# Tuning an antibody against phenyloxazoline synthase MbtB

How does an antibody grip a surface with few large hydrophobic side chains? This site on phenyloxazoline synthase MbtB, from Betaproteobacteria, offers small loop residues and exposed backbone, bordered by charges of both signs. A binder must fit closely while compensating the polar groups it takes out of water.

All structures here are computed rather than measured, so read every binding effect as a prediction.

Target, possibly a single domain of the enzyme: MTERLTLALRVPDDHPAFPGHFPAQPILPGAALLDLIVEALRESLGRAPGALALASAKFLAPVGPGSQLSVTAVQTASGRWRCSAHDACGAKVAQCEFDWGGAA

Starting antibody Fv: VH: QVQLVQSGSEVKKPGASVTVSCKASGYDTDDNAIHWVRQAPGQGLEWIGWIPDDDGYTNYGQKFEDRVSMTRETSISTAYMELRSLRSDDTAVYYCLTMMFVGGRWTDYWGQGTLVTVSS VL: DIQMTQSPSTLSASVGDRVTITCRASQTIKDYLAWYQQKPGKAPNILIYKAKSLANGVPARFSGGGSGTEFTLTISGLQPDDFATYYCQQQHQTPLTFGQGTKVEIK

Computed backbone of the complex, before any changes:
Amino acid sequence: MTERLTLALRVPDDHPAFPGHFPAQPILPGAALLDLIVEALRESLGRAPGALALASAKFLAPVGPGSQLSVTAVQTASGRWRCSAHDACGAKVAQCEFDWGGAA
Amino acid sequence: QVQLVQSGSEVKKPGASVTVSCKASGYDTDDNAIHWVRQAPGQGLEWIGWIPDDDGYTNYGQKFEDRVSMTRETSISTAYMELRSLRSDDTAVYYCLTMMFVGGRWTDYWGQGTLVTVSS
Amino acid sequence: DIQMTQSPSTLSASVGDRVTITCRASQTIKDYLAWYQQKPGKAPNILIYKAKSLANGVPARFSGGGSGTEFTLTISGLQPDDFATYYCQQQHQTPLTFGQGTKVEIK
């Protein structure tokens, strides 16, 4: 069964990664962005934290404090999740694929 | 080189619909949203909405949400904007545009504009 | 919707002048502010994004300033090519509203 959802994600203004990540031009590191996306998806889907297996990730544009992101996630027929995030201007900032360990 | 080529000018009566097309060329599979912006004669720019490159939802300005539909036909690299229930104050040049992040900097590419005239 | 107000509406200047255009947002937009230039009969093109970052190919005489609700575009050493209309646009949240524009005219 294929599931699809879209959710809003606001990048915190004060995310801990920003102070050490370019004071003149704060940019959220890709790993931190992925953590925010996965947590938002987990909450929306009502899944308990589980083993996540990242199959791929691309970070396509910089993400700053307070970014308003639209996250779209599709569960494919194989059960793998495909996910993209766009900022308020429609720029794709990330895409990734992942599996949830032991959960469907 | 990225180019956006729009369909030709249109003359419409109030109550009609118009569809403006925006064909991208020189576009080498980079995934970028297409925005639509209009400009009434002698007036400023007004953002209408954007359609994403993928399965994401369109984003429309609330002013337009009940009258606009944005679609795309990926096989021919073409985006479409339909505006329904036209009024005389919809007379404007309609632009499509895309933003690209290349070499650590943003740049934009705009279509040439499509004049839509609504008159009785 | 976030309202964007530019001042002045029209500005007369000479080649070589330093000009400043102001843009005010009705609520904080952080630094998500872009500036565009438009010449008569042409589509606009971006000059500045993220309040202060020059877009690709934009001359260094253009600079952006401000954050929150108050922003400026400064042209240092105005050139003949710079006589145009300038628009700010907030890029913080949809709808991505523009200011009403500032026309820079030759004195």

Numbering is sequential along each chain. Each variant is built on the current lead, initially this Fv, and compared with it.

## Heavy-chain Asp54Glu

Problem: What does lengthening an acidic side chain in CDR-H2 do?

Solution: Predicted binding is essentially unchanged, and the starting design stays. Asp54 hydrogen-bonds to target Ser84 and forms a salt bridge with target Lys92. Glu54 gives these up and only grazes target Arg4, but heavy-chain Asp55 takes over both partners, which probably cushions the loss.

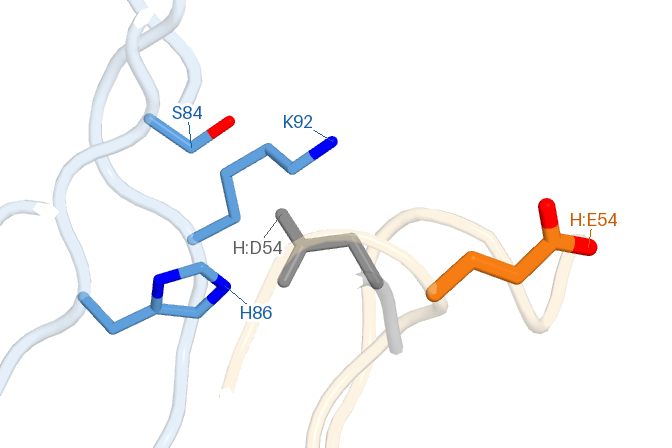
Heavy-chain Asp54Glu near target Ser84, His86 and Lys92, with the old side chain gray, the new one orange and target residues blue. Here and below, any dashes link polar atoms that lie close in one sampled model; the description keeps to bonds found in a majority of the models.

## Heavy-chain Asp54Leu

Problem: How does a hydrophobic side chain fare at the same position?

Solution: It ranks far worse and is dropped. No reliable complex emerges, so leucine's contacts are unknown. Glutamate at least keeps the charge, which suggests that an acid suits this polar patch better than a hydrocarbon.

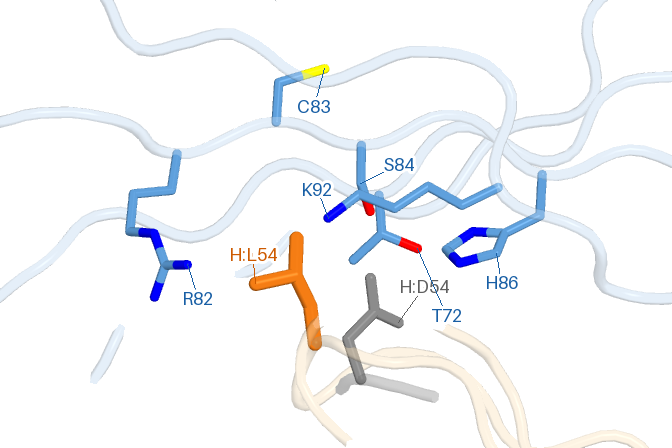
Heavy-chain Asp54Leu among target residues including Ser84, His86 and Lys92.

## Heavy-chain Asp53Glu with light-chain Lys30Asp and Thr94Ile

Problem: What follows from changing CDR-H2, CDR-L1 and CDR-L3 together?

Solution: The calculation strongly disfavors the set, and the lead stands. In the lead, heavy-chain Asp53 engages target His86 and Lys92, light-chain Lys30 pairs with target Asp13, and light-chain Thr94 brushes target Ala88. The variant's placement is uncertain. An acid facing Asp13 could be repelled, but no single mutation can be blamed.

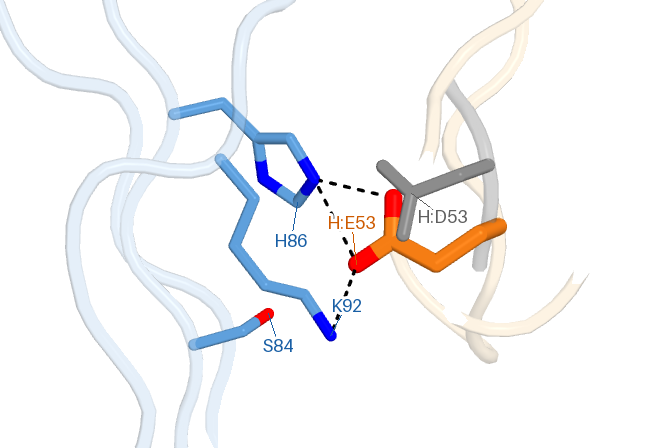
Heavy-chain Asp53Glu beside target Ser84, His86 and Lys92.

## Heavy-chain Asp54Tyr, Asp55Gly and Phe101Trp

Problem: What if CDR-H2 trades acids for tyrosine and glycine while a CDR-H3 ring grows?

Solution: Predicted binding is sharply reduced, so none is kept. Losing Asp54 along with Asp55, its earlier stand-in, may leave target Lys92 poorly paired. Tryptophan might also fit badly where Phe101 rests on target Pro62. Without a dependable model, these causes cannot be separated.

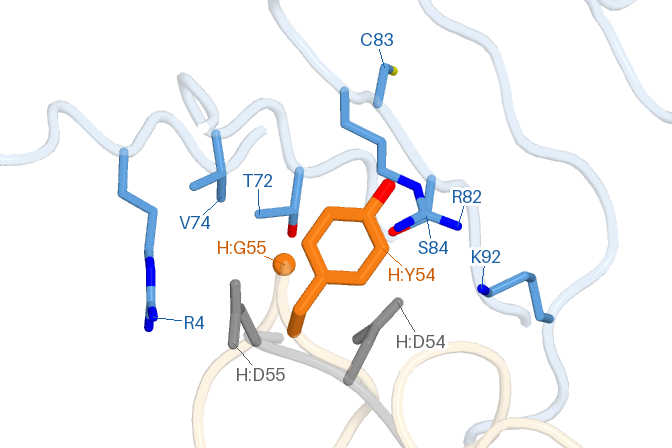
Heavy-chain Asp54Tyr and Asp55Gly near target residues including Arg4, Ser84 and Lys92.

## Heavy-chain Pro52Thr and Tyr57Leu

Problem: How does CDR-H2 respond to replacing a proline and an aromatic ring?

Solution: The pair ranks better and becomes the current lead. Thr52 keeps proline's packing on target His86 and adds Gly90. Tyr57 lies against target Arg4 and Thr6, whereas Leu57 only skims Thr6, Ser70, Thr72 and His86.

Nearby, heavy-chain Asp54 switches its hydrogen bond from target Ser84 to His86, and Asp53 lets go of His86 and Lys92. Heavy-chain Asp31 gains a backbone-to-backbone hydrogen bond with Lys92. The loops may simply settle better, though neither mutation earns the credit alone.

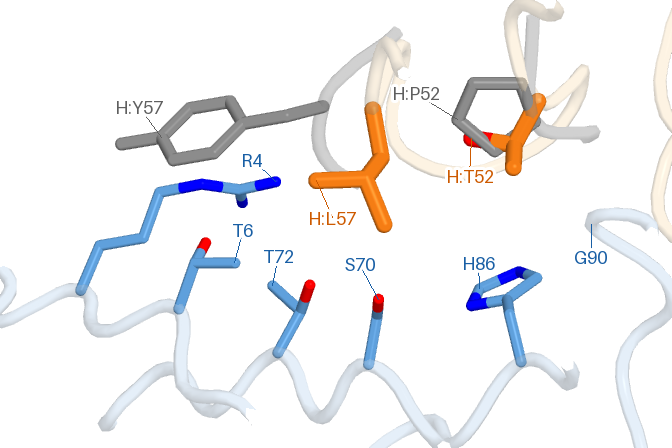
Heavy-chain Pro52Thr and Tyr57Leu with target residues including Arg4, Thr6, His86 and Gly90.

## Heavy-chain Asp30Asn, His35Phe and Leu57Val

Problem: What comes of neutralizing an acid, swapping a ring and shortening a leucine?

Solution: This variant ranks much worse and is discarded. Phe35 still packs on target Cys89 but cannot make histidine's hydrogen bond to its backbone, plausibly stranding a polar group. Asn30 loses a faint contact with target Lys92, and Val57 settles on target Thr72. Heavy-chain Asp54 also loses its bond to target His86. New light-chain hydrogen bonds to target Arg10 and Gln68 apparently fail to compensate.

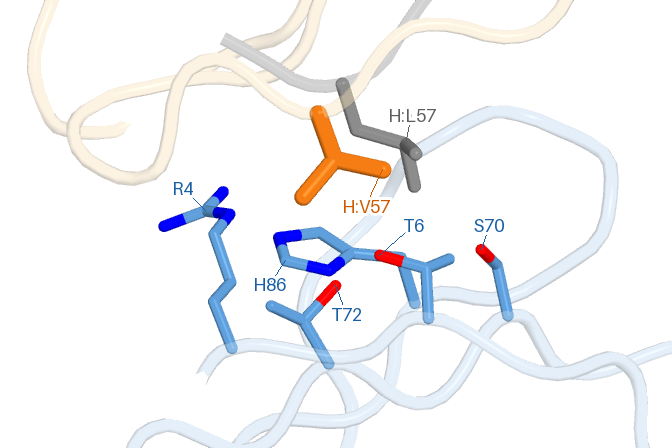
Heavy-chain Leu57Val near target Arg4, Thr6, Ser70, Thr72 and His86.

## Heavy-chain Asp31Tyr with light-chain Tyr32Arg and Leu96Tyr

Problem: What is the effect of larger side chains in CDR-H1, CDR-L1 and CDR-L3?

Solution: They are heavily disfavored by the calculation and left behind. The set removes heavy-chain Asp31's salt bridge to target Lys92, the ring through which light-chain Tyr32 hydrogen-bonds to target Pro65 and Ser67, and light-chain Leu96's fit against target Ala88 and Cys89. No trustworthy arrangement shows which matters most.

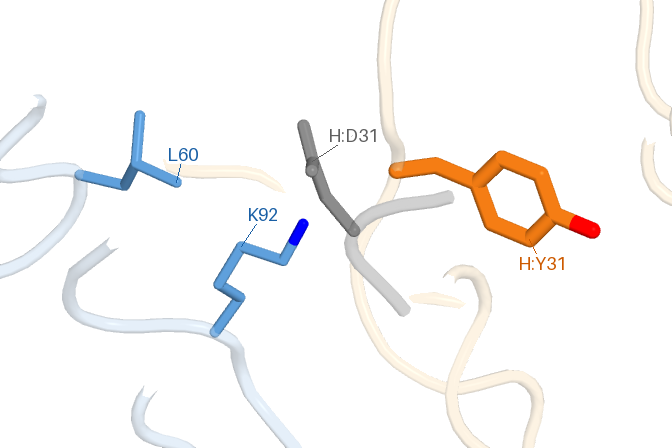
Heavy-chain Asp31Tyr beside target Leu60 and Lys92.

## Light-chain Lys30Tyr

Problem: How does a neutral aromatic compare with lysine in CDR-L1?

Solution: Predicted binding is improved, making this the current lead. Lys30 forms a salt bridge with target Asp13 but sits near the like charge of target Arg10. Tyr30 hydrogen-bonds to both and packs on target Asp13, Pro65 and Gly66. Its hydroxyl can donate and accept hydrogen bonds, which likely suits the mixed charges, while its ring covers the neighboring loop.

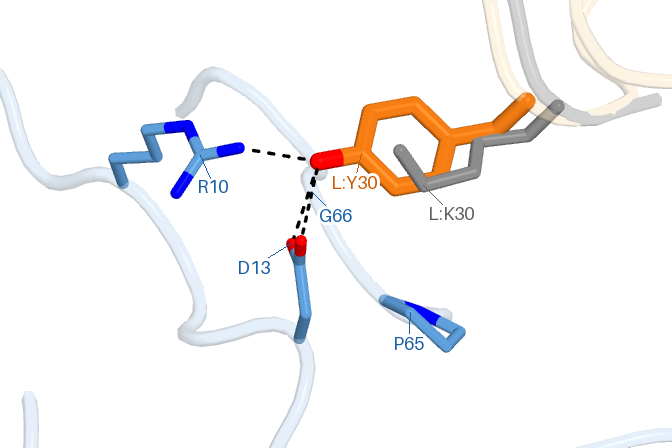
Light-chain Lys30Tyr with target Arg10, Asp13, Pro65 and Gly66.

## Light-chain Leu96Glu

Problem: What does an acid do in place of this CDR-L3 leucine?

Solution: Glutamate ranks far worse, so leucine stays. Leu96 packs on target Ala88 and Cys89, while Glu96 retains only Cys89. The likelier cost is pulling a carboxylate out of water and setting it against a largely nonpolar spot with no salt bridge.

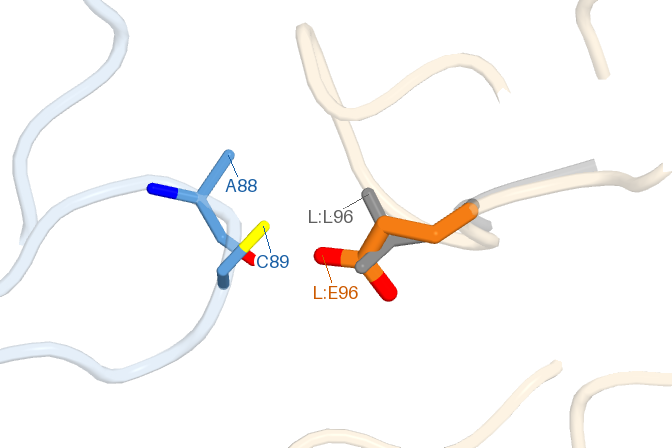
Light-chain Leu96Glu next to target Ala88 and Cys89.

## Light-chain Tyr30Asp

Problem: And an acid at light-chain position 30?

Solution: Predicted binding is reduced, and tyrosine is retained. Asp30 loses the hydrogen bonds and ring packing, and puts negative charge near target Asp13 without pairing with Arg10. Light-chain His92 also comes off target Gln68. Short reach and repulsion probably both contribute.

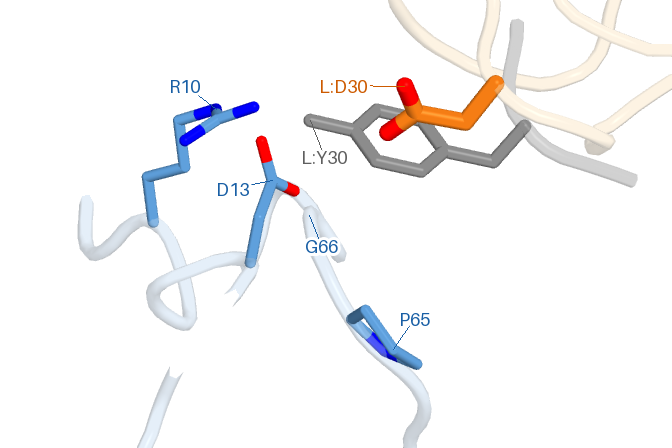
Light-chain Tyr30Asp with target Arg10, Asp13, Pro65 and Gly66.

## Light-chain Leu96Tyr

Problem: How does tyrosine at position 96 behave on its own?

Solution: The variant ranks far worse and is set aside. Its bound position cannot be modeled reliably, but the ring may be too bulky for the space leucine fills beside target Ala88 and Cys89. Together with the glutamate result, this points to a compact, nonpolar side chain.

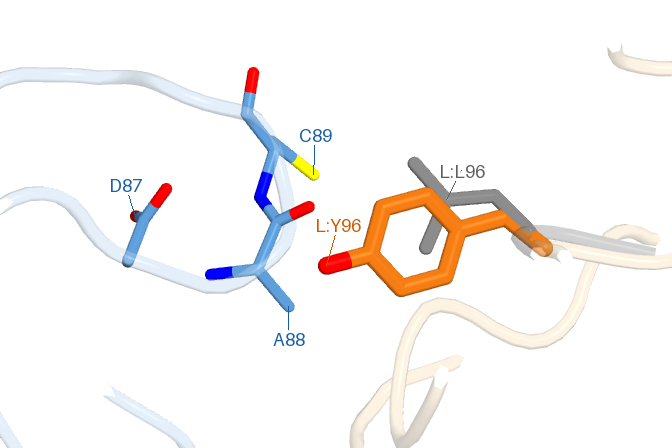
Light-chain Leu96Tyr, laid onto the earlier design's pose, near target Asp87, Ala88 and Cys89.

## Heavy-chain Asp55Ile and Met99Lys with light-chain Ala55Val

Problem: What happens when CDR-H2 loses an acid, CDR-H3 gains a base and CDR-L2 gains bulk?

Solution: The calculation favors the trio, and all carry forward into the current lead. Heavy-chain Asp55 hydrogen-bonds to target Ser84, whereas Ile55 packs on target Thr72 and His86 and bonds through its backbone to Arg4. Heavy-chain Lys99 reaches target Cys89, where methionine has no steady contact. Light-chain position 55 makes no lasting target contact with either side chain.

Heavy-chain Asp54 gains packing on His86, while Asp31 loses its salt bridge to target Lys92. The added packing may explain the gain, but individual contributions are unresolved.

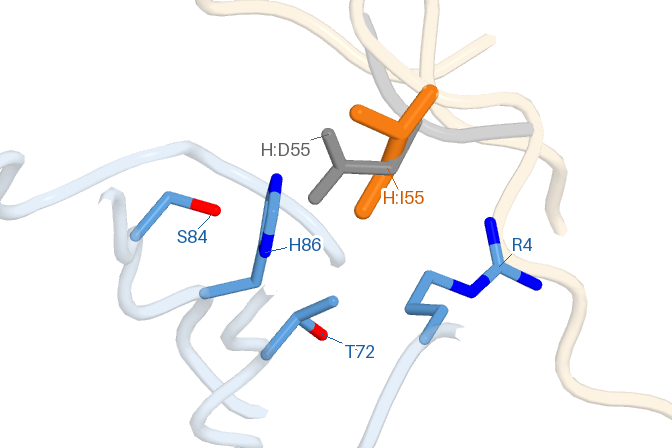
Heavy-chain Asp55Ile among target Arg4, Thr72, Ser84 and His86.

## Heavy-chain Thr52Ile and Gly56Arg with light-chain Tyr30Arg

Problem: How do added arginines and an isoleucine affect the interface?

Solution: They rank about the same, leaving the lead in place. Heavy-chain Ile52 packs on target His86 and Gly90, as threonine does. Heavy-chain Arg56 adds packing on target Arg4, though their charges match. Light-chain Arg30 trades tyrosine's hydrogen bonds and Pro65 contact for a salt bridge with target Asp13, still touching Gly66 but sitting near positive Arg10. CDR-H1 contacts also reshuffle, so gains and losses may cancel.

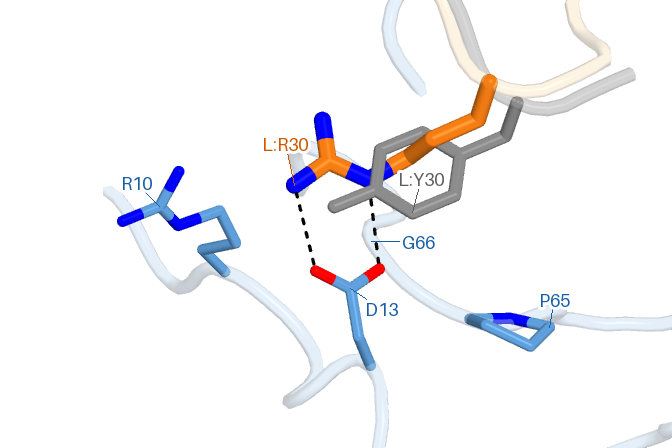
Light-chain Tyr30Arg with target Arg10, Asp13, Pro65 and Gly66.

## Heavy-chain Asp31Gly and Gly56Val with light-chain Thr94Leu

Problem: What results from adding one glycine, removing another and enlarging a CDR-L3 residue?

Solution: Predicted binding is effectively unchanged, and the mutations are not adopted. Heavy-chain Gly31 gives up Asp31's contacts with target Lys92 for a backbone hydrogen bond to target His86, while heavy-chain Asn32 picks up the Lys92 backbone. Heavy-chain Val56 bonds through its backbone to target Arg4. Light-chain Leu94, like threonine, only grazes target Ala88. This edge seems able to exchange partners at little net cost.

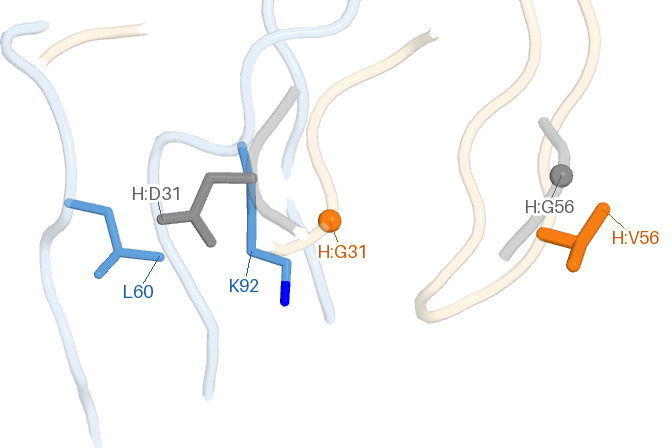
Heavy-chain Asp31Gly and Gly56Val, with target Leu60 and Lys92.

## Light-chain His92Val and Leu96Tyr

Problem: How does tyrosine at position 96 fare alongside a smaller residue at 92?

Solution: Predicted binding is greatly reduced, and the lead holds. In the lead, His92 packs on target Gln68 and Leu96 on target Cys89; the variant yields no convincing complex. Tyr96 is already disfavored alone, so valine's effect remains unknown.

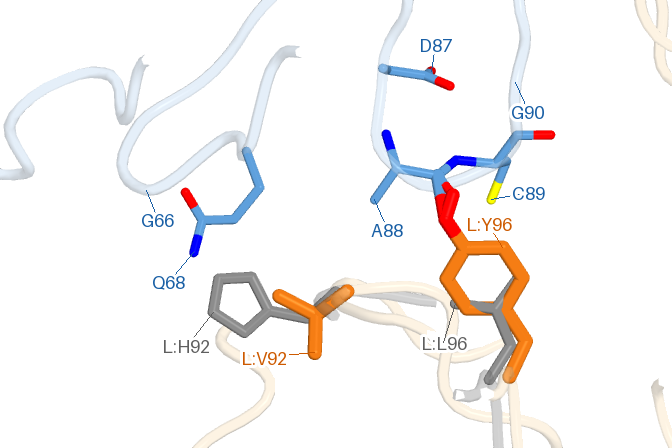
Light-chain His92Val and Leu96Tyr near target residues including Gln68, Ala88 and Cys89.

## What the target wants

The best design carries heavy-chain Pro52Thr, Asp55Ile, Tyr57Leu and Met99Lys with light-chain Lys30Tyr and Ala55Val. It ranks far better than the start, and its interface is predicted with confidence.

Final sequence: VH: QVQLVQSGSEVKKPGASVTVSCKASGYDTDDNAIHWVRQAPGQGLEWIGWITDDIGLTNYGQKFEDRVSMTRETSISTAYMELRSLRSDDTAVYYCLTKMFVGGRWTDYWGQGTLVTVSS VL: DIQMTQSPSTLSASVGDRVTITCRASQTIYDYLAWYQQKPGKAPNILIYKAKSLVNGVPARFSGGGSGTEFTLTISGLQPDDFATYYCQQQHQTPLTFGQGTKVEIK

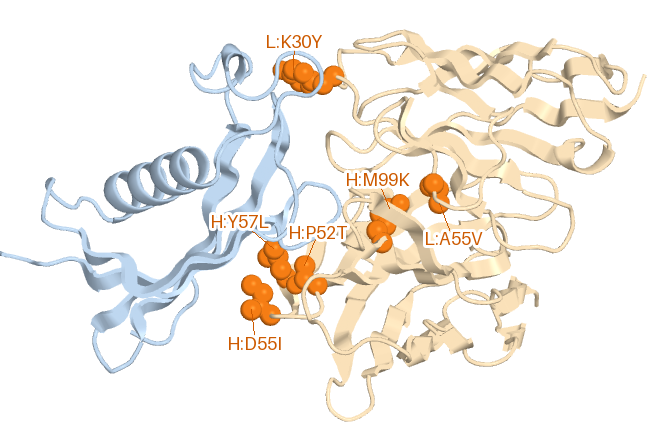
The final complex, with the target pale blue, the binder pale orange and side chains that differ from the start as orange spheres.

The predictions favor a close fit around target Ala88, Cys89 and Gly90. Heavy-chain His35 and Trp50 combine packing with hydrogen bonds to that loop's backbone, and light-chain position 96 prefers compact, nonpolar leucine. Heavy-chain Phe101 and Trp106 add aromatic cover around target Ala61, Pro62 and Ala91, although these positions are not tested individually.

Near target His86 and Lys92, the models favor an acid at heavy-chain 54, flanked by packing residues such as Thr52 and Ile55. Across the site, light-chain Tyr30 suits target Arg10 and Asp13, while light-chain Tyr32 hydrogen-bonds to target Gly64, Pro65 and Ser67.

The calculations argue against leucine at heavy-chain 54, aspartate at light-chain 30, and glutamate or tyrosine at light-chain 96.